Client: The target is RlpA, an endolytic peptidoglycan transglycosylase, an enzyme that cuts the bacterial cell wall. The binder is a nanobody, numbered straight along its chain.

Target sequence: MLKLFTAIAAIAVASFNPSASSAGTMLASWYGPDFHGRTTANGETYNMYGLTAAHKTLPFGTKLRVCYKSCVDVRINDRGPFIGARELDLSYGAAQAVGLIDPGVASLSVTYLN

Starting binder sequence: QVQLQESGGGLVQAGGSLRVSCAASGRTISLYATAWFRQAPGKEREFLAAMVFSGKTYYGDSVRGRFTISRDYAKNSVDLQLDGLRPEDTAVYYCAASSYGGYRRSPEEFDYWGQGTQVTVSS

Predicted complex (target, then binder):
Amino acid sequence: MLKLFTAIAAIAVASFNPSASSAGTMLASWYGPDFHGRTTANGETYNMYGLTAAHKTLPFGTKLRVCYKSCVDVRINDRGPFIGARELDLSYGAAQAVGLIDPGVASLSVTYLN
Amino acid sequence: QVQLQESGGGLVQAGGSLRVSCAASGRTISLYATAWFRQAPGKEREFLAAMVFSGKTYYGDSVRGRFTISRDYAKNSVDLQLDGLRPEDTAVYYCAASSYGGYRRSPEEFDYWGQGTQVTVSS
């Protein structure tokens, strides 16, 4: 009785089309001014007045709509945060736009845009 | 990197006042979210007060109305005025700073610490 099980995993690479969908919430903080001018993980210079964010694993270039007291769109260009339960670090400019400056840490509503 | 050094601790009678100071070197203190903590023997570090990048202040319940946090730009320091001192305020007082902005009160969220200054309040 023959029984050779050969599992060949055929990986079909589908093109990823952007879609706007809610990703739920992320616990977020923001970079202080001391980071301005440092090199981010994707090789850019961090501009604190830009609209960018850090995430542990999202691809660089991912665009998110993030909301707290108001909403802003950010682009992932950095890695982190690596402390505690935080999932997202906003640039100063993004934190200002959503009203996170003084609260410092809050859960944000997140929508993937691409 | 910022380096923090506390000063101004000492022995004071109950009801008295002290001003403790946290001098920063290497960087401008206003670039950081800053806080004061204290630790008595056998206890965990207790949050006392914070000042965030914008200058907004926050206080722990046990010290609200008695302690006042402020910045001194000329001395590059964040200071804590301790008024109405009680024997239970006896502790080592620590200054802390975080490169991440905004309000925070948990010790693990601060990256930079001074070595502390002893405040002792006698009966």

Which part of the target does the binder face?

Consultant: A patch built around the target's strand residues W30 and Y31, the neighbouring G32, P33, D34 and F35, and a loop containing D102. It mixes aromatic surface with acidic groups, D34 and D102, while the target's R38 and R86 add positive charge nearby. In the starting model, the binder's CDR1 places R27, L31 and Y32 near the target's P33 and D34. CDR2 sets F53 against the target's W30, P33 and Y92, with S54 and K56 near its D102. CDR3 runs beside the target's strand: the backbones of S99 and G101 bond to those of the target's G32 and W30, and Y100 packs on its Y31, F35 and D89.

Client: How firm is all this?

Consultant: The structures are modelled, and each rise or fall in binding is likewise a computed prediction that no measurement has confirmed.

Client: Start with CDR3. Does G101W confer improved recognition of the target?

Consultant: No; recognition is predicted to worsen greatly, so the starting design remains the current lead. There, G101 pairs backbone to backbone with the target's W30. With tryptophan, the model gives no reliable placement of the binder, so the new contacts can't be read. A likely reason is bulk: glycine has no side chain, and a large one may not fit so close to the strand.

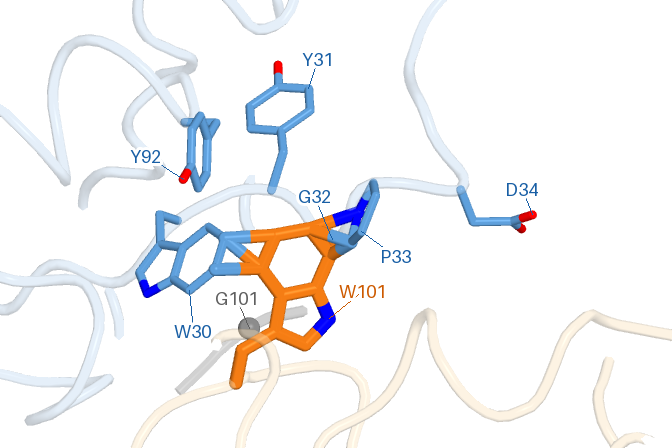
G101W, with the old side chain in gray, the new one in orange and the target's W30, Y31, G32, P33, D34 and Y92 in blue. The close-ups each come from a single predicted structure, whose polar contacts are dashed; the text counts only contacts that most of the models share.

Client: True or false: A33N/V52R, one substitution in CDR1 and one in CDR2, would cost the binder some of its binding to the target.

Consultant: False; it is predicted to gain binding, and this variant becomes the current lead. A33 has no steady contact before the change, and N33 only grazes the target's W30. V52 lies lightly against the target's D102, whereas R52 reaches that residue's backbone with a hydrogen bond. The binder also shifts: G102 gains backbone bonds to the target's S29 and G104, and Y103 now packs on its V105 but gives up a backbone pairing with D102. R52 makes the clearer new contact, probably because arginine is longer and more polar than valine, but the pair was tested together and the credit can't be divided.

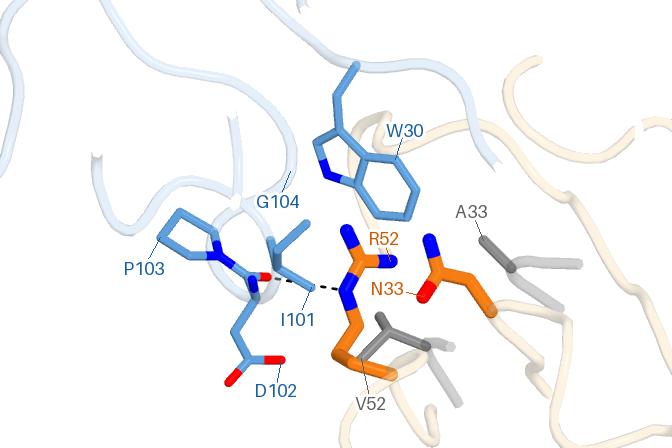
A33N/V52R, shown with the target's W30, I101, D102, P103 and G104.

Client: At the start of the CDR3 contact stretch, does the S99G variant bind more tightly or more loosely than the current lead?

Consultant: Much more loosely, by prediction, so the lead stands. S99 pairs with the backbone of the target's G32, and also bonds to and packs against its D34. With glycine the modelled complex loses its definition. Glycine lacks the hydroxyl that can bond to an acidic neighbour, which may be part of the loss.

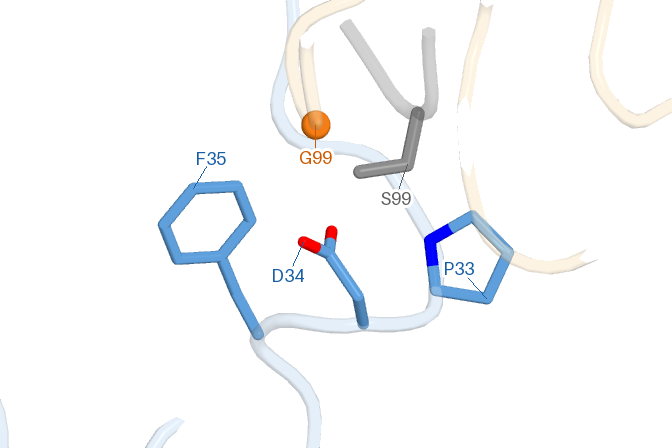
S99G, shown with the target's P33, D34 and F35.

Client: Does G101R/Y103L, both in CDR3, confer improved recognition?

Consultant: No; a large worsening is predicted, and the lead is unchanged. Before the edits, G101 holds its backbone pairing with the target's W30 and Y103 packs on its V105. Afterwards neither residue can be placed dependably. Arginine again puts a long side chain where glycine had none, which may be the problem, but the loss of the tyrosine ring could contribute too. The double variant doesn't separate them.

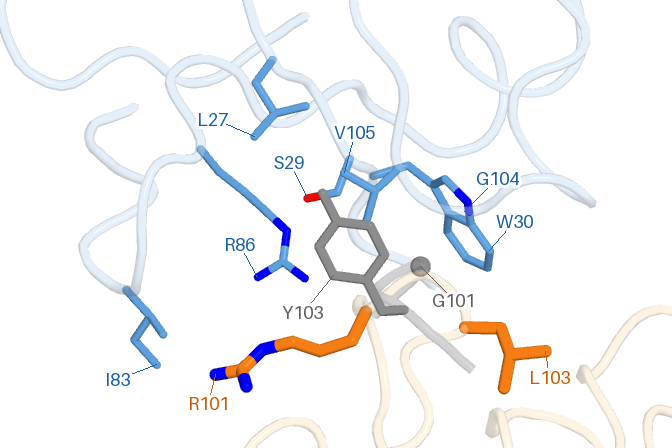
G101R/Y103L, shown with the target's L27, S29, W30, I83, R86, G104 and V105.

Client: Alanine is far smaller. True or false: G101A/E108F, again in CDR3, would cost the binder some of its binding.

Consultant: True; binding is predicted to be lost, and by a wide margin, so the lead stays. G101 begins with the same backbone pairing to the target's W30, while E108 has only a light contact with its I83. The model finds no trustworthy arrangement for the variant. Even a methyl group may be unwelcome at 101, but phenylalanine at 108 also swaps a charged side chain for a greasy one, so the blame remains shared.

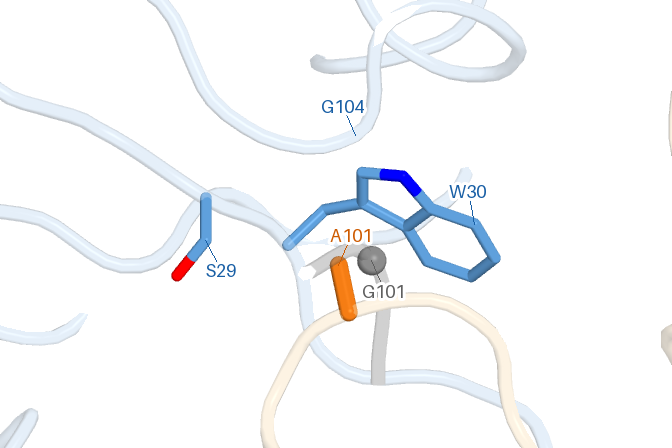
G101A, from the G101A/E108F variant, shown with the target's S29, W30 and G104.

Client: Would Y32R/G101Q, joining a CDR1 change to a CDR3 change, bind more tightly or more loosely than the current lead?

Consultant: Far more loosely, according to the prediction; the lead is kept. Y32 bonds to and packs on the target's D34, and G101 pairs with the backbone of its W30. Arginine at 32 could in principle attract the acidic D34, but no dependable pose shows it doing so. Glutamine at 101 adds bulk, a plausible cause, yet the effect of Y32R alone stays unknown.

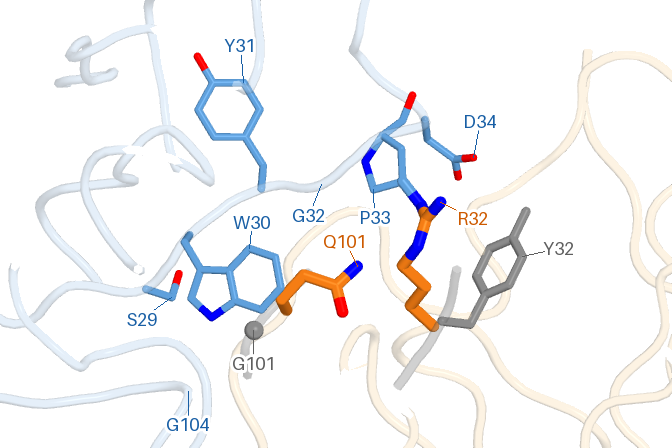
Y32R/G101Q, shown with the target's S29, W30, Y31, G32, P33, D34 and G104.

Client: Does Y32F, which removes only the hydroxyl, confer improved recognition?

Consultant: Yes, recognition is predicted to improve, and Y32F is carried forward. F32 loses the hydrogen bond to the target's D34 but still packs against it. Elsewhere, L31 now packs on D34, F53 reaches the target's M48, and K56 forms a salt bridge with its D102. In exchange, the bonds from R52 and S54 to D102 disappear, as does the backbone pairing between G102 and the target's G104. The ring seems to matter more here than the hydroxyl, though such a mixed exchange doesn't fully explain the gain.

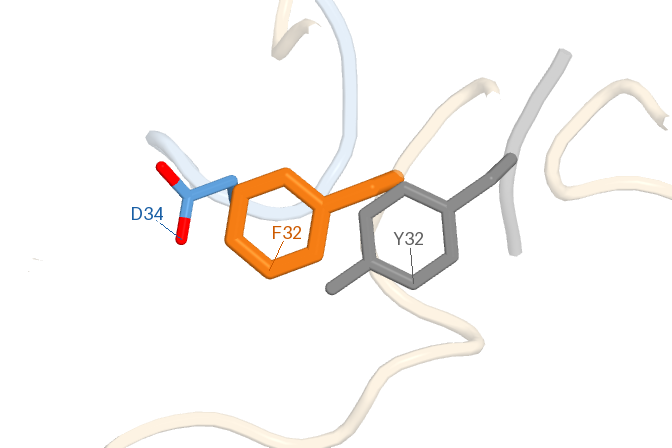
Y32F, shown with the target's D34.

Client: True or false: Y100V in CDR3 would cost the binder some of its binding.

Consultant: True; a large loss is predicted, and the Y32F variant remains the lead. Y100 lies against the target's Y31, F35 and D89. Valine leaves the model without a settled pose. It is smaller and has no aromatic ring, so it probably can't cover the same surface.

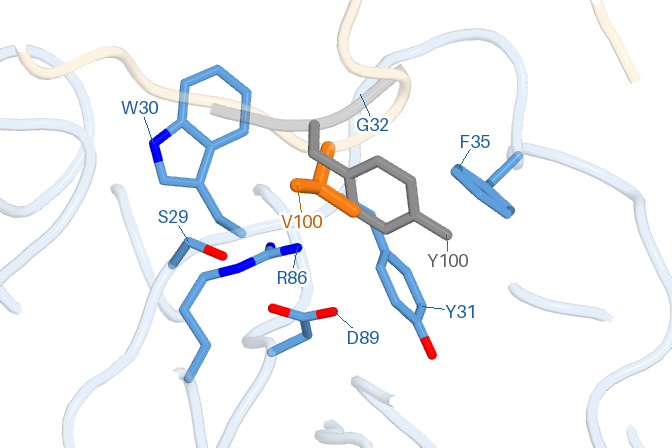
Y100V, shown with the target's S29, W30, Y31, G32, F35, R86 and D89.

Client: Would L31K/S106L, in CDR1 and CDR3, bind more tightly or more loosely than the current lead?

Consultant: Much more loosely, as predicted, so nothing is carried forward. L31 packs on the target's P33 and D34, while S106 has no steady contact with the target. The modelled binding arrangement becomes unreliable. Lysine swaps a greasy side chain for a charged one, which may weaken the packing on P33, but this pair alone can't show which substitution does the harm.

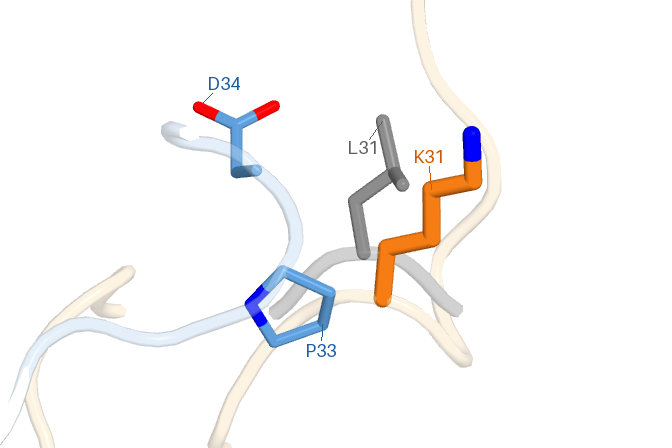
L31K, from the L31K/S106L variant, shown with the target's P33 and D34.

Client: Does Y58F in CDR2 confer improved recognition? It's the same kind of change as Y32F.

Consultant: No; recognition is predicted to worsen, though less severely than with L31K/S106L. The lead stays. Y58 has a hydrogen bond to the target's D102, and F58 merely brushes that residue. The missing hydroxyl is the likely reason: the same small edit can have opposite effects at two positions.

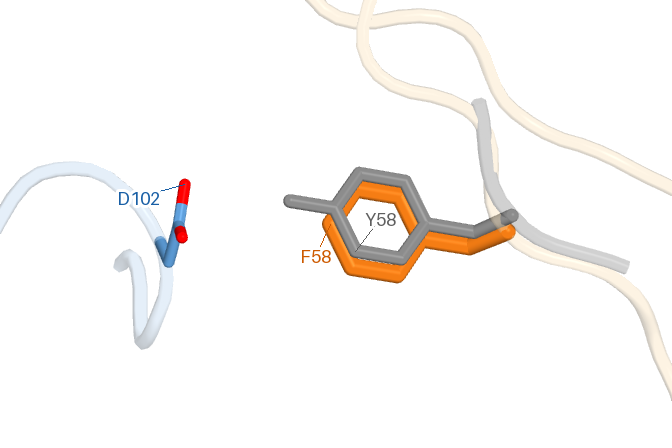
Y58F, shown with the target's D102.

Client: Now L31K by itself. True or false: it would cost the binder some of its binding.

Consultant: True; the predicted loss is again large, and the lead is retained. This time the contacts can be read. K31 only skims the target's P33 and D34, where L31 packed on both. R27 also loses its bond to the backbone of D34, and the backbone of G102 loses its bond to the target's S29. So L31K is enough to do serious harm without S106L, probably because lysine gives up greasy contact, and the opposite charge on D34 doesn't make up for it.

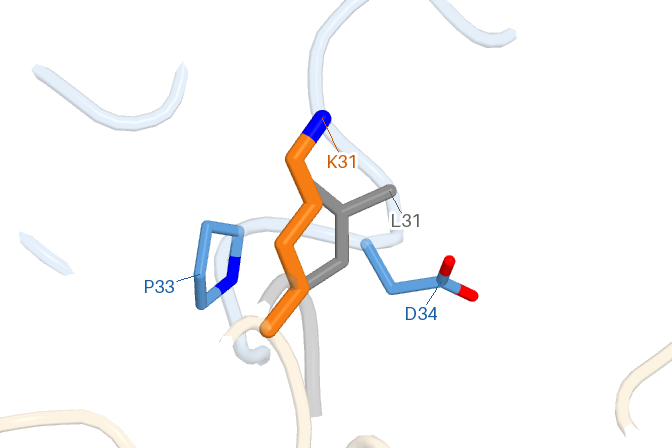
L31K alone, shown with the target's P33 and D34.

Client: Would S99Y bind more tightly or more loosely than the current lead? Tyrosine at least keeps a hydroxyl.

Consultant: Far more loosely, by prediction, and the lead doesn't change. S99 pairs with the backbone of the target's G32, bonds to its D34, and packs on D34 and F35. Tyrosine leaves no credible pose to inspect. Its hydroxyl sits on a much larger side chain, which may not fit where serine does.

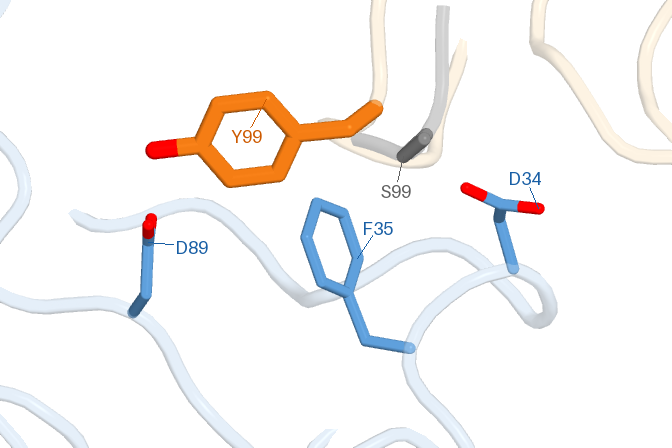
S99Y, shown with the target's D34, F35 and D89.

Client: Does L31D confer improved recognition?

Consultant: No; recognition is expected to worsen greatly, leaving the lead in place. L31 packs on the target's P33 and D34, but with aspartate the complex can't be modelled securely. Aspartate loses the greasy surface, as lysine does, and would also bring a negative charge towards the acidic D34.

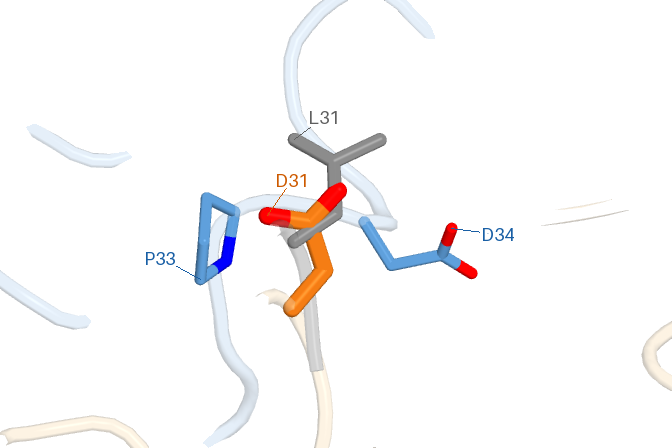
L31D, shown with the target's P33 and D34.

Client: True or false: G101M, with no companion edit, would cost the binder some of its binding.

Consultant: True; a large loss is predicted, and the lead holds. Here the pose survives. M101 keeps the backbone pairing with the target's W30 and even packs on it, while R52 regains a bond to the backbone of D102. The only listed loss is the bond from G102's backbone to the target's S29. Those contacts don't account for so large a fall; crowding by the added side chain is a possible reason.

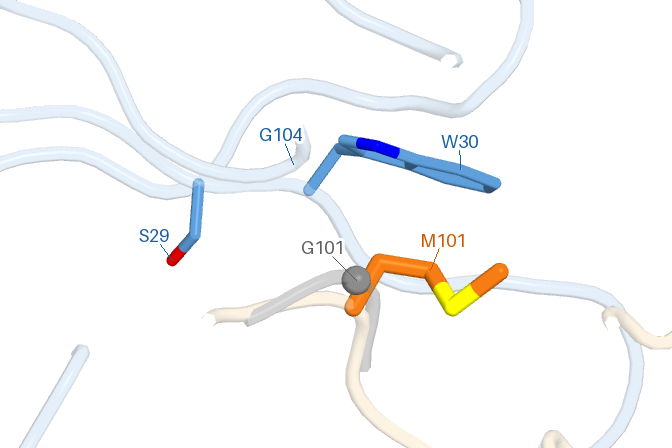
G101M, shown with the target's S29, W30 and G104.

Client: Would Y100G bind more tightly or more loosely than the current lead?

Consultant: Much more loosely, the prediction says, so the lead remains. Y100 packs on the target's Y31, F35 and D89. Glycine has no side chain to replace that packing, the probable reason the modelled complex is no longer well defined.

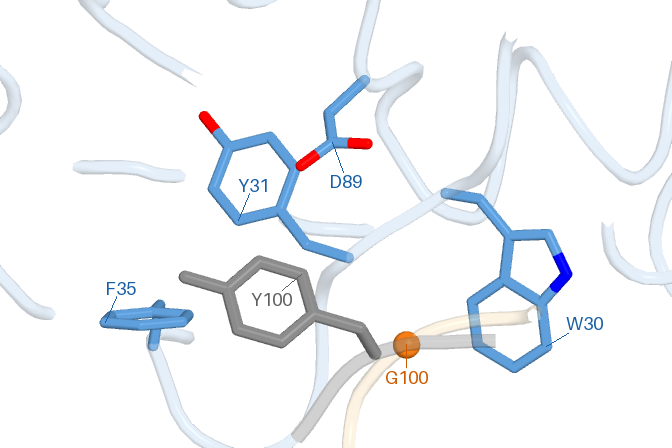
Y100G, shown with the target's W30, Y31, F35 and D89.

Client: Does S54D in CDR2 confer improved recognition?

Consultant: Yes, a predicted improvement, and S54D joins the current lead. S54 has no steady contact in the Y32F variant, and D54 only touches the target's Y92 lightly. The larger change is at R52, which now packs on the target's W30 and I101 and forms a salt bridge with its D102. D54's own contact is too slight to explain the gain; the better-engaged arginine may account for it, but how the aspartate brings that about isn't shown.

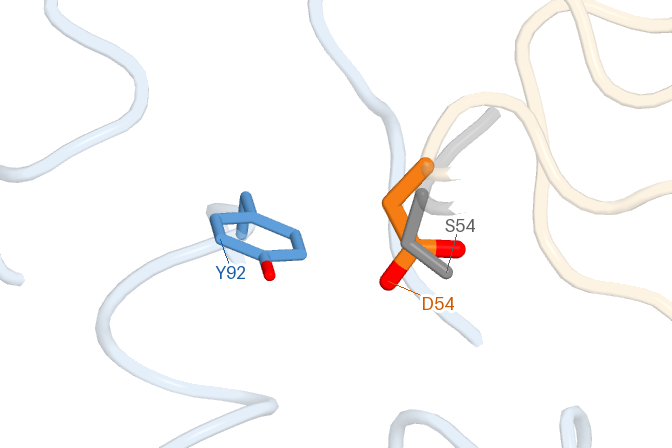
S54D, shown with the target's Y92.

Client: True or false: R52K/Y100W, in CDR2 and CDR3, would cost the binder some of its binding. Both keep the general character of the side chain.

Consultant: True; binding is predicted to fall sharply, and the S54D variant stays in the lead. R52 packs on the target's W30 and I101 and pairs with its D102; Y100 packs on Y31, F35 and D89. Neither replacement can be located with confidence. Lysine keeps the positive charge and tryptophan keeps an aromatic group, so broad similarity isn't enough for the pair. Tryptophan's extra size may be a problem, but the test can't say which edit is at fault.

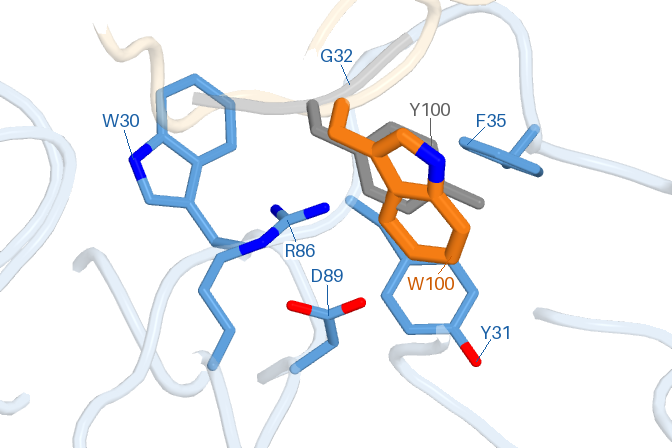
Y100W, from the R52K/Y100W variant, shown with the target's W30, Y31, G32, F35, R86 and D89.

Client: Which design is best overall, then?

Consultant: The S54D variant, which carries A33N, V52R, Y32F and S54D together. It is predicted to bind far better than the starting design, with a confidently modelled interface.

Final binder sequence: QVQLQESGGGLVQAGGSLRVSCAASGRTISLFNTAWFRQAPGKEREFLAAMRFDGKTYYGDSVRGRFTISRDYAKNSVDLQLDGLRPEDTAVYYCAASSYGGYRRSPEEFDYWGQGTQVTVSS

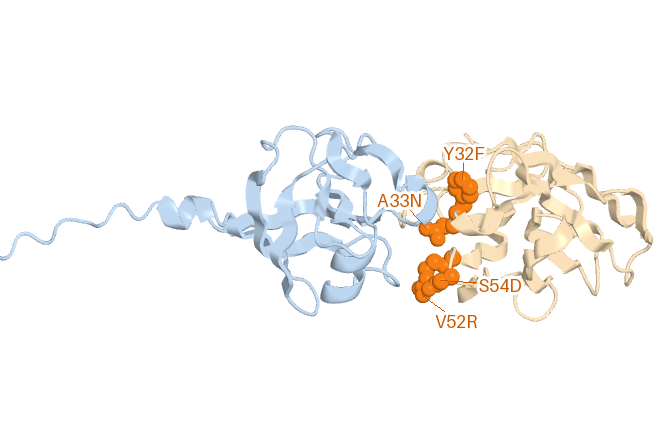
The whole final complex, with the target in pale blue, the binder in pale orange and the side chains that differ from the start as orange spheres.

Client: What does this target want from a binder?

Consultant: In CDR3, the predictions favor glycine at 101, beside the target's W30. Tryptophan and methionine each fail there alone; arginine, alanine and glutamine fail only in company, so their own effects are less certain. Serine suits 99, where glycine and tyrosine both do badly. Tyrosine suits 100, against the target's Y31, F35 and D89; valine and glycine fall short, while tryptophan is unresolved because it came with R52K.

In CDR1, a greasy side chain is favored at 31, against the target's P33 and D34, and charge of either sign is best avoided. At 32, phenylalanine is preferred to tyrosine.

In CDR2, the target's D102 appears to reward polar or positive partners: tyrosine with its hydroxyl at 58, and probably arginine at 52, although V52R arrived with A33N. Aspartate at 54 is favored for reasons the contacts only partly reveal. F53, which packs on the target's W30, P33, M48 and Y92, and K56, which pairs with D102, look worth keeping, but neither was varied. Above all, the predictions advise against adding bulk at 99 or 101, or trading away the packing at 31 and 100.